Variants of an antibody Fv against a STAS domain-containing protein

The target is a STAS domain-containing protein from Nitrospirota: MNNFSILSKTINGIVIFLPKGYVNDLGAENLEHACEEFLSKEMKKVVINFSEIQYINSIGASIFTGIVQKIAEHNGMLCFTNMKKVHSDVFEMLGITRHVKVFKEEKDAVNFLKESN

The starting Fv, numbered sequentially along each chain, is: VH: EVQLVESGGGLVQPGGSLRLSCAASGFTFSVFAMNWVRQAPGKGLEWVGEIMNKNVGYTTHYAESVKGRFTISRDDSKNSLYLQMNSLKTEDTAVYYCARLPWFESRLRKPSDREMPWGQGTTVTVSS VL: DIVMTQTPLSLSVTPGQPASISCKSSQSNELVALPLKVNWVLQKPGQSPQRLIYETSNRDSGVPDRFSGSGSGTDFTLKISRVEAEDVGVYYCMQLLQLPTFGQGTKLEIK

Co-folded model of the target and the binder:
Amino acid sequence: MNNFSILSKTINGIVIFLPKGYVNDLGAENLEHACEEFLSKEMKKVVINFSEIQYINSIGASIFTGIVQKIAEHNGMLCFTNMKKVHSDVFEMLGITRHVKVFKEEKDAVNFLKESN
Amino acid sequence: EVQLVESGGGLVQPGGSLRLSCAASGFTFSVFAMNWVRQAPGKGLEWVGEIMNKNVGYTTHYAESVKGRFTISRDDSKNSLYLQMNSLKTEDTAVYYCARLPWFESRLRKPSDREMPWGQGTTVTVSS
Amino acid sequence: DIVMTQTPLSLSVTPGQPASISCKSSQSNELVALPLKVNWVLQKPGQSPQRLIYETSNRDSGVPDRFSGSGSGTDFTLKISRVEAEDVGVYYCMQLLQLPTFGQGTKLEIK
């Protein structure tokens, strides 16, 4: 059916999402909704770890623009980590990655967010 | 209501340097990416570069024609945007505009966030 | 970088007549959910640029309905159904999806 799931964890006021599987419209919408729930609780420092994402289709990728915008509207911070080259190339082509801080590893994003207000 | 006011233009010799400023008011400056756009005499608009906000790490991007010579910075406590221009060439002669250029307007919910304010420009003349 | 190419570069129009400006991009976005969209900006004589159209077809607040934008893929058009004297100036298309780029401009004059 849907081979998609999201793990989330919190570290020092930072929420880290670990989506797994195929990110289509349903998967990306679930991730966006999860982001909204944490934003409503004033958790405005967000990491999306791409390490377990298998595939992202075009509709899934476009929903990430909405995630970027929503976090920006809350004056929050968003980092992407562990992106595979095929996914980072698509996001760069769409212009998304110049609006998001990207790190190779999750720990670097957490350190960046800890030092930010 | 929203205002962008550039300053610091003037006459400078080739190889020289000049620093432009842009004072912003009427919006929450710190949450927006900011841009410089220039217009050579009798020519069209040319994007110069951008600086992103704090949440993206103040990253900058430049047009190839100015990369390595121009540096964009901002001071959010002063609602100010800056353009440091080094190694100036005669082809850098232009009116320089400060502008807020939006991204993905269909996803923005507040109408004021979809606006594209421009300053009135400041003139830089590079000649010997 | 995405190159934006406008035609014509100059228009001379009798008041009340229509005008049409074409903008062609060097690339399209192949992803249907995030297609390339253009803005149209007018610079009246002695003034700073001001936007007329955003995201290809949406008029900004206060822009008369005689202005309309359309297009998809790589081909975009600005139309003025009945040109008026206040419409003189230089029209630019631009894209904001990637690093911003402008067309060369189209100068509109009244005969």

All structures and all effects on binding described here come from computation, not experiment.

The first mutant combines heavy-chain V56L in CDR-H2 with heavy-chain R109K in CDR-H3, and it ranks level with the starting design, which remains the reference. Leucine rests against target H99 and V100 just as valine does, so its extra carbon finds no new partner. At position 109, arginine lies near the like charge of target K70, whereas lysine makes a backbone hydrogen bond to target E73. Together these differences bring no net gain.

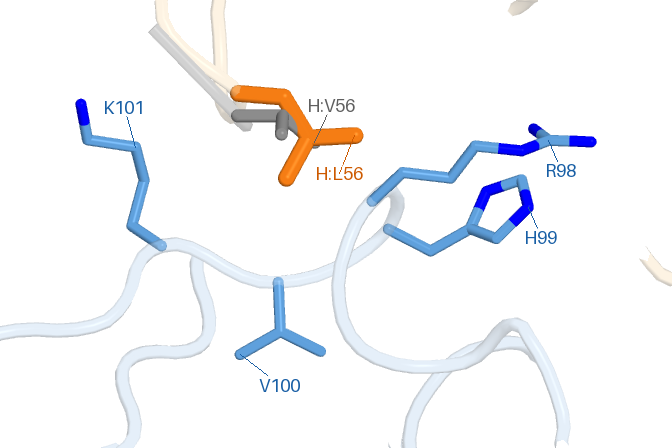
Heavy-chain V56L beside target R98, H99, V100 and K101, with the old side chain in gray, the new one in orange and target residues in blue. Here and below, any dashes link polar atoms that lie close in one sampled model; some don't hold up in repeat predictions, and the text doesn't count them.

Heavy-chain V31R, in CDR-H1, ranks higher and becomes the reference. Valine only grazes target N75, while the longer arginine also comes within reach of target A72 and E73 at the end of a helix. These contacts remain faint and do not fully explain the gain. A positive charge near the acidic E73 may suit this polar edge of the site better than a small hydrophobic group.

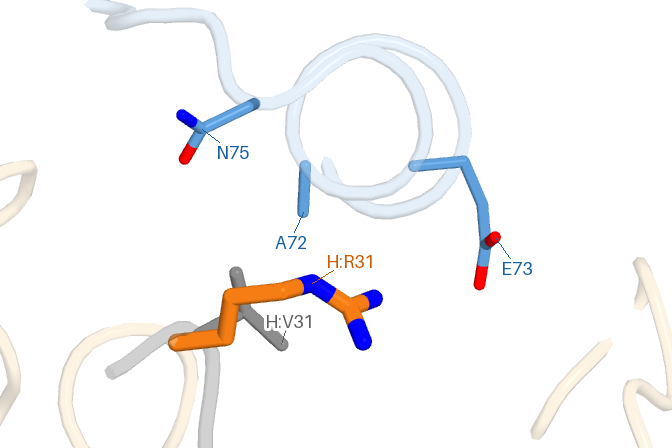
Heavy-chain V31R with target A72, E73 and N75.

Pairing heavy-chain W103L in CDR-H3 with light-chain L96I in CDR-L3 is predicted to be damaging. The tryptophan lies across target T65, V68, Q69 and H99 and hydrogen-bonds to H99, but leucine keeps only the packing against H99. Light-chain residue 96 goes from a marginal contact with target R98 to a backbone hydrogen bond, while light-chain L99 loses its contact with that arginine. This mutant alone cannot divide the cost between the two changes.

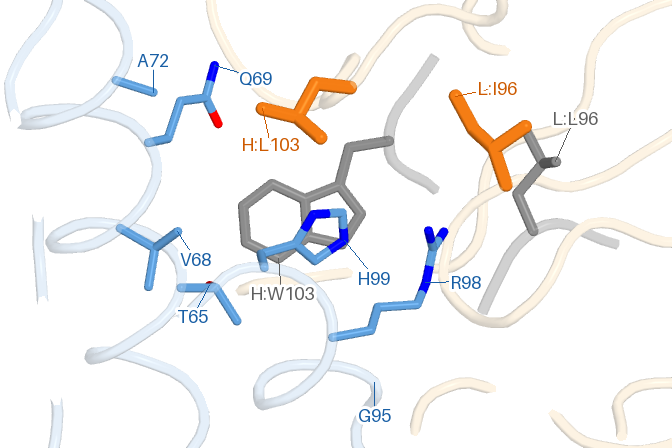
Heavy-chain W103L and light-chain L96I with target T65, V68, Q69, R98 and H99.

On its own, heavy-chain W103L also ranks lower than the reference, so the light-chain change is not needed for a loss. Leucine retains target H99 and makes a backbone hydrogen bond to target Q69, but it no longer covers the helix face formed by T65, V68 and Q69. It seems too small to span the surface that the broad indole ring reaches.

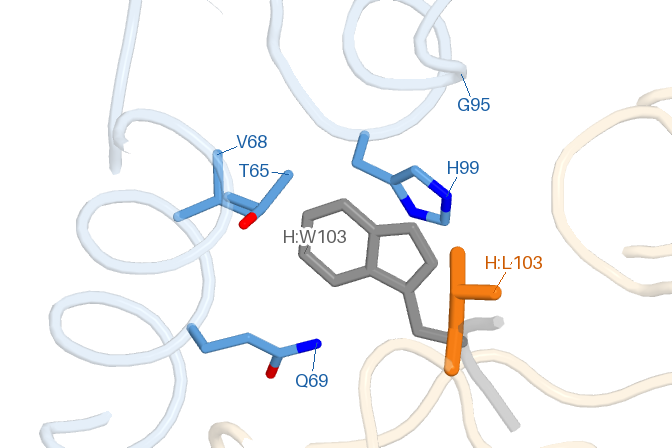
Heavy-chain W103L with target T65, V68, Q69, G95 and H99.

A mutant carrying heavy-chain V56D and heavy-chain F104V ranks far lower. In the reference, V56 sits against target H99 and V100, and F104 in CDR-H3 leans on target T65. The mutant cannot be placed reliably on the target, so its contacts are unknown. Burying a carboxylate where valine makes a nonpolar contact could be costly, but the effect cannot be separated from that of F104V.

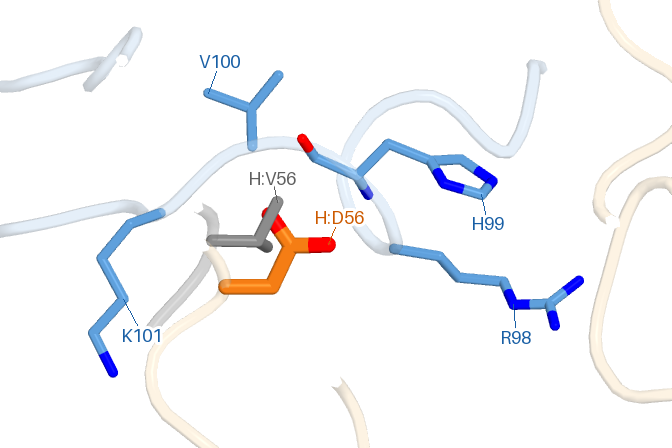
Heavy-chain V56D with target R98, H99, V100 and K101.

Heavy-chain R31S is probably damaging, although the prediction is uncertain. The short serine has no consistent partner, whereas arginine brushes target A72, E73 and N75. Heavy-chain R107 also loses its contact with target G66. The result fits the idea that length or positive charge helps at position 31, and the reference keeps its arginine.

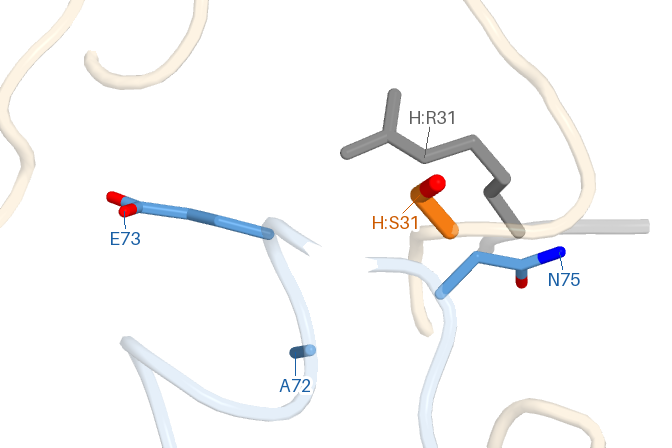
Heavy-chain R31S with target A72, E73 and N75.

In CDR-L3, light-chain L99I is predicted to be tolerated, with no advantage that would carry it forward. Both leucine and isoleucine lie against target R98. The two have the same size and similar hydrophobicity, and this contact appears indifferent to where the side chain branches.

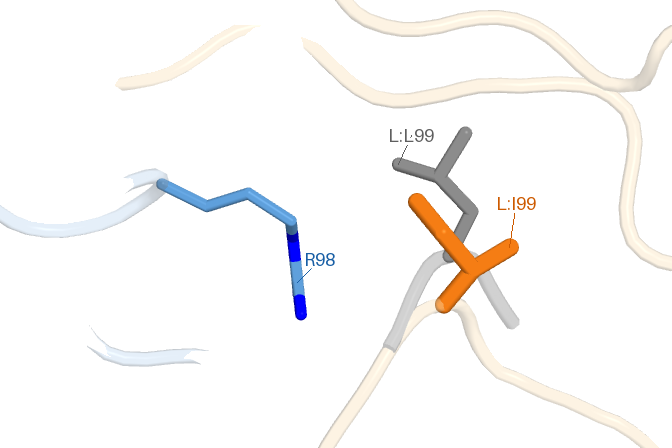
Light-chain L99I with target R98.

The ranking is essentially unchanged by heavy-chain L108S, and the reference stays as it is. This CDR-H3 leucine rests on target Q69 and E73, which serine only skims. Nearby, heavy-chain F104 gains contacts with target Q69 and A72, while heavy-chain W103 gives up its packing with target V68 and Q69 and its hydrogen bond to H99. The gains may offset the losses, which would suggest that the loop can settle against this helix in more than one way.

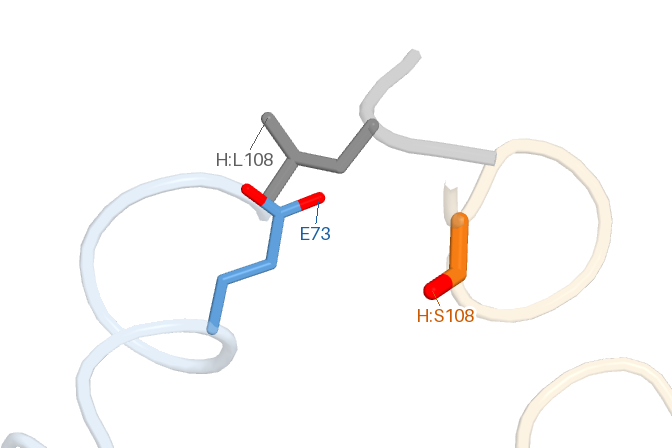
Heavy-chain L108S with target E73, the old binder superposed on the new pose.

Heavy-chain T59E, in CDR-H2, ranks alongside the reference and is not retained. Threonine is at the fringe of target R98 and K101, and glutamate forms a salt bridge with K101, a strand residue. The charges are complementary, but an ion pair at the protein surface may do little more than repay the cost of shedding water and fixing two flexible side chains.

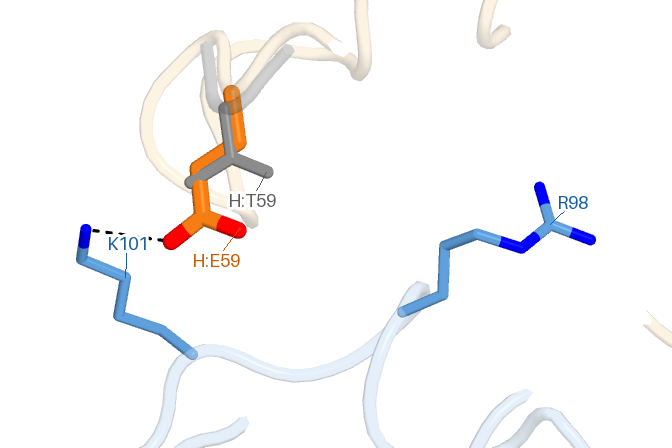
Heavy-chain T59E with target R98 and K101.

Together, heavy-chain F104G and heavy-chain R109K are predicted to be advantageous, and both enter the reference. Glycine removes the ring that leans on target T65, leaving only slight contact with T65 and Q69. Where R109 has no persistent partner in the preceding reference, K109 makes a backbone hydrogen bond to target E73, though it lies near the positive target K70. Heavy-chain W103 gains target G95, heavy-chain R107 gains target T65, and light-chain P35 replaces light-chain L34 against target L94. Glycine may let CDR-H3 seat its other residues better. However, neither change is tested alone, and the earlier neutral mutant containing R109K differs at other positions, so the credit belongs to the pair.

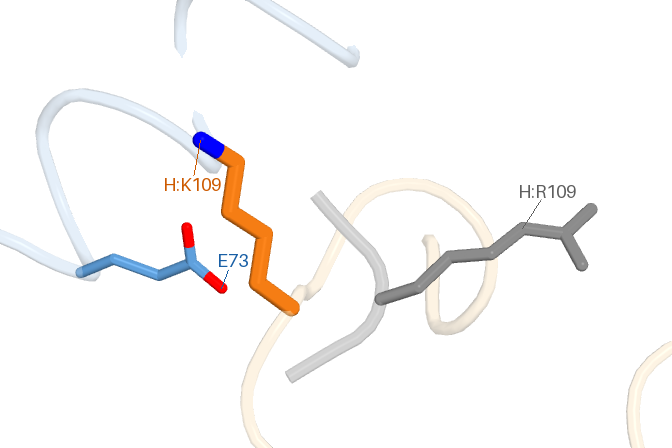
Heavy-chain R109K with target E73, the old binder superposed on the new pose.

Against this reference, heavy-chain W103Q ranks far lower. Tryptophan now contacts target T65, V68, Q69, G95, I96 and H99, with a hydrogen bond to H99 and a backbone hydrogen bond to Q69. Glutamine preserves only the packing against H99, and heavy-chain R107 comes away from target T65, G66 and Q69. A flexible polar side chain apparently neither fills the space between these helices nor supports the rest of the loop.

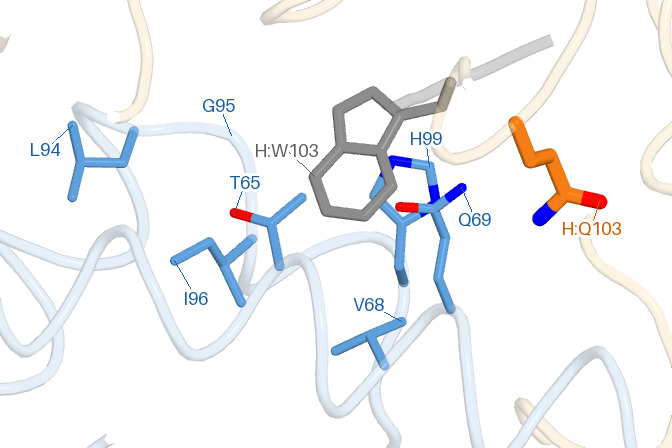
Heavy-chain W103Q with target T65, V68, Q69, G95, I96 and H99.

Light-chain L99D is predicted to be neutral, and leucine stays in the reference. Aspartate trades packing against target R98 for a salt bridge to it. Light-chain L97 loses its backbone hydrogen bond to that arginine, heavy-chain W103 loses target G95, and the hydrogen bond to target N75 passes from heavy-chain N55 to heavy-chain R31. Arginine offers both an aliphatic stem and a charged tip, which may be why leucine, isoleucine and aspartate serve about equally here.

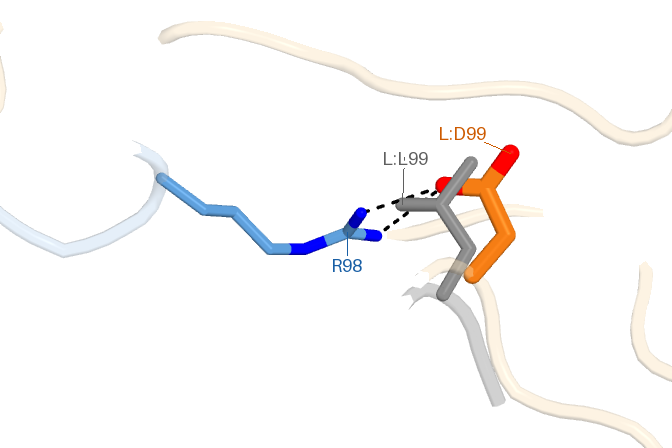
Light-chain L99D with target R98.

Heavy-chain W103R is predicted to be severely damaging. Arginine still lies against target H99 and hydrogen-bonds to it, but the tryptophan's contacts with target T65, V68, Q69, G95 and I96 disappear. Further along the heavy chain, R107 loses target T65, and both L108 and K109 lose their contacts with target E73. Length and a hydrogen bond are thus not enough, which points to broad aromatic packing as the tryptophan's main contribution.

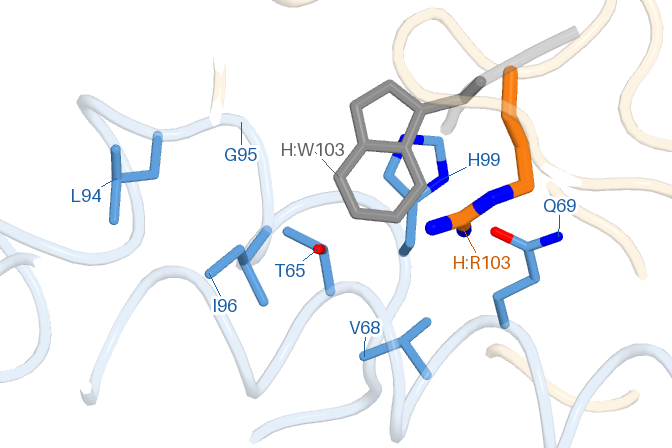
Heavy-chain W103R with target T65, V68, Q69, G95, I96 and H99.

With heavy-chain L108R and heavy-chain K110A, the Fv ranks lower. Arginine leaves the leucine's place on target Q69 and E73 to form a salt bridge with target E32, and alanine removes the lysine's glancing contact with E73. Heavy-chain E105 gains a backbone hydrogen bond to target Q69 and light-chain L31 gains target M93, but heavy-chain W103 loses its hold on Q69 and heavy-chain R107 loses target T65. The new contacts seem not to repay the losses along the helix, though neither change can be blamed individually.

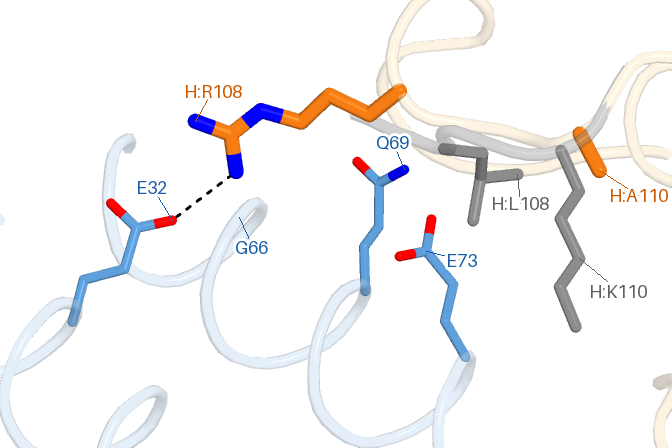
Heavy-chain L108R and K110A with target E32, G66, Q69 and E73.

Heavy-chain W103L, now made in the reference that carries G104 and K109, ranks far lower. Of the tryptophan's partners, leucine keeps only target H99, and heavy-chain R107 loses target T65 and G66. Light-chain A33 and L34 pick up target I59 and S62, respectively, and heavy-chain D113 is no longer near the like charge of target E73, but this does not compensate. The penalty may be larger than before because the tryptophan has a wider footprint in this reference.

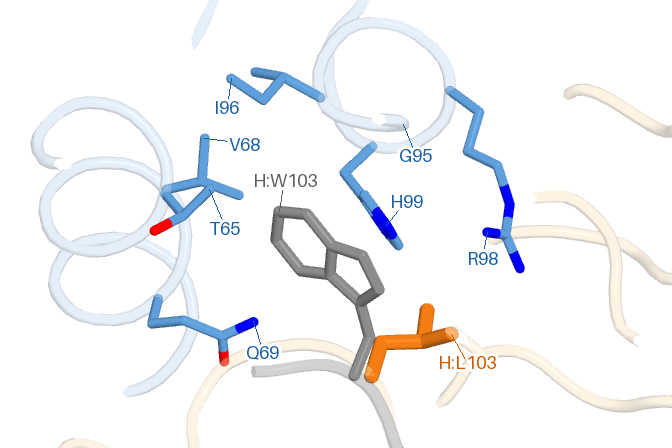
Heavy-chain W103L with target T65, V68, Q69, G95, I96 and H99.

Light-chain P35N, in CDR-L1, ranks higher and is carried forward. Asparagine lies against target L94 as proline does, so the contact at this position does not explain the result. The differences are elsewhere: light-chain L31 gains target S58, V90 and L94, while heavy-chain W103 loses its packing with target Q69. Releasing the backbone constraint of proline may allow CDR-L1 to lay L31 onto this largely hydrophobic patch.

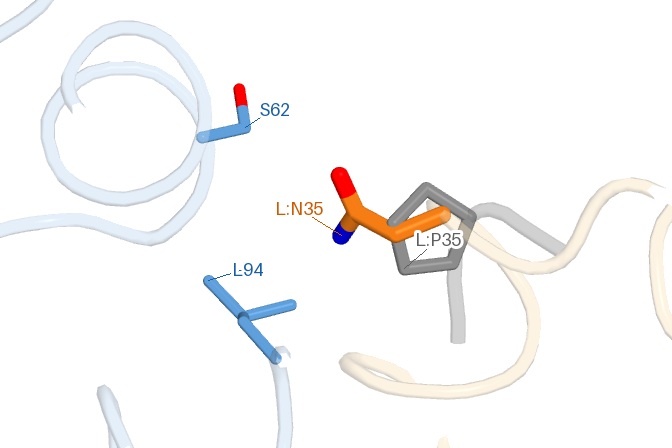
Light-chain P35N with target S62 and L94.

The best design of the series ranks far higher than the start and has a confidently predicted interface. It carries heavy-chain V31R, F104G and R109K with light-chain P35N: VH: EVQLVESGGGLVQPGGSLRLSCAASGFTFSRFAMNWVRQAPGKGLEWVGEIMNKNVGYTTHYAESVKGRFTISRDDSKNSLYLQMNSLKTEDTAVYYCARLPWGESRLKKPSDREMPWGQGTTVTVSS VL: DIVMTQTPLSLSVTPGQPASISCKSSQSNELVALNLKVNWVLQKPGQSPQRLIYETSNRDSGVPDRFSGSGSGTDFTLKISRVEAEDVGVYYCMQLLQLPTFGQGTKLEIK

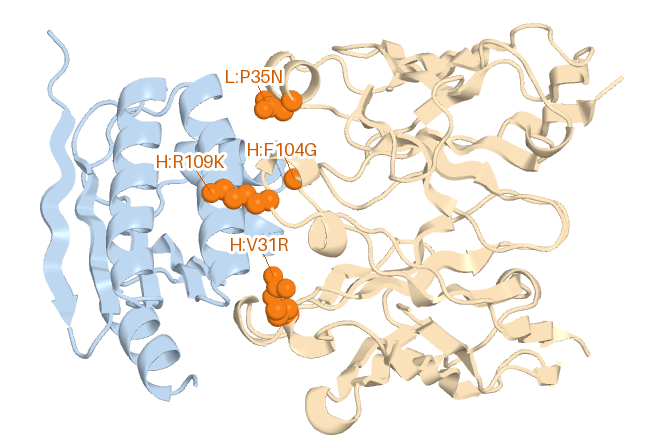
The whole final complex, with the target in pale blue, the Fv in pale orange and side chains that differ from the start as orange spheres.

For this target, the predictions most clearly favor tryptophan at heavy-chain 103, bridging target T65 and V68 on one side and G95, I96 and H99 on the other. Heavy-chain R107 and L108 extend the contact along the helix from target T65 to E73, although serine is tolerated at 108. The predictions also favor heavy-chain G104 and K109 as a pair, arginine at heavy-chain 31 near target E73, and asparagine at light-chain 35, with the hydrophobic light-chain L31 covering target V90, M93 and L94.

In the modelled complex, target R98 is held by a salt bridge from heavy-chain E50, packing from heavy-chain H61 and light-chain L99, and backbone hydrogen bonds from light-chain L97 and Q98. Heavy-chain M52 and V56 supply nonpolar contacts to target H99, and heavy-chain N55 hydrogen-bonds to the target loop at N75 and G76. Of these positions, only light-chain 99 and heavy-chain 56 are varied: the former accepts aliphatic or acidic side chains, and the latter appears to accept valine or leucine.

The predictions argue against leucine, glutamine or arginine at heavy-chain 103, against the heavy-chain pairs V56D with F104V and L108R with K110A, and probably against serine at heavy-chain 31. No mutant that adds a salt bridge ranks higher, so they favor preserving broad packing against the target's helices over trading it for ion pairs.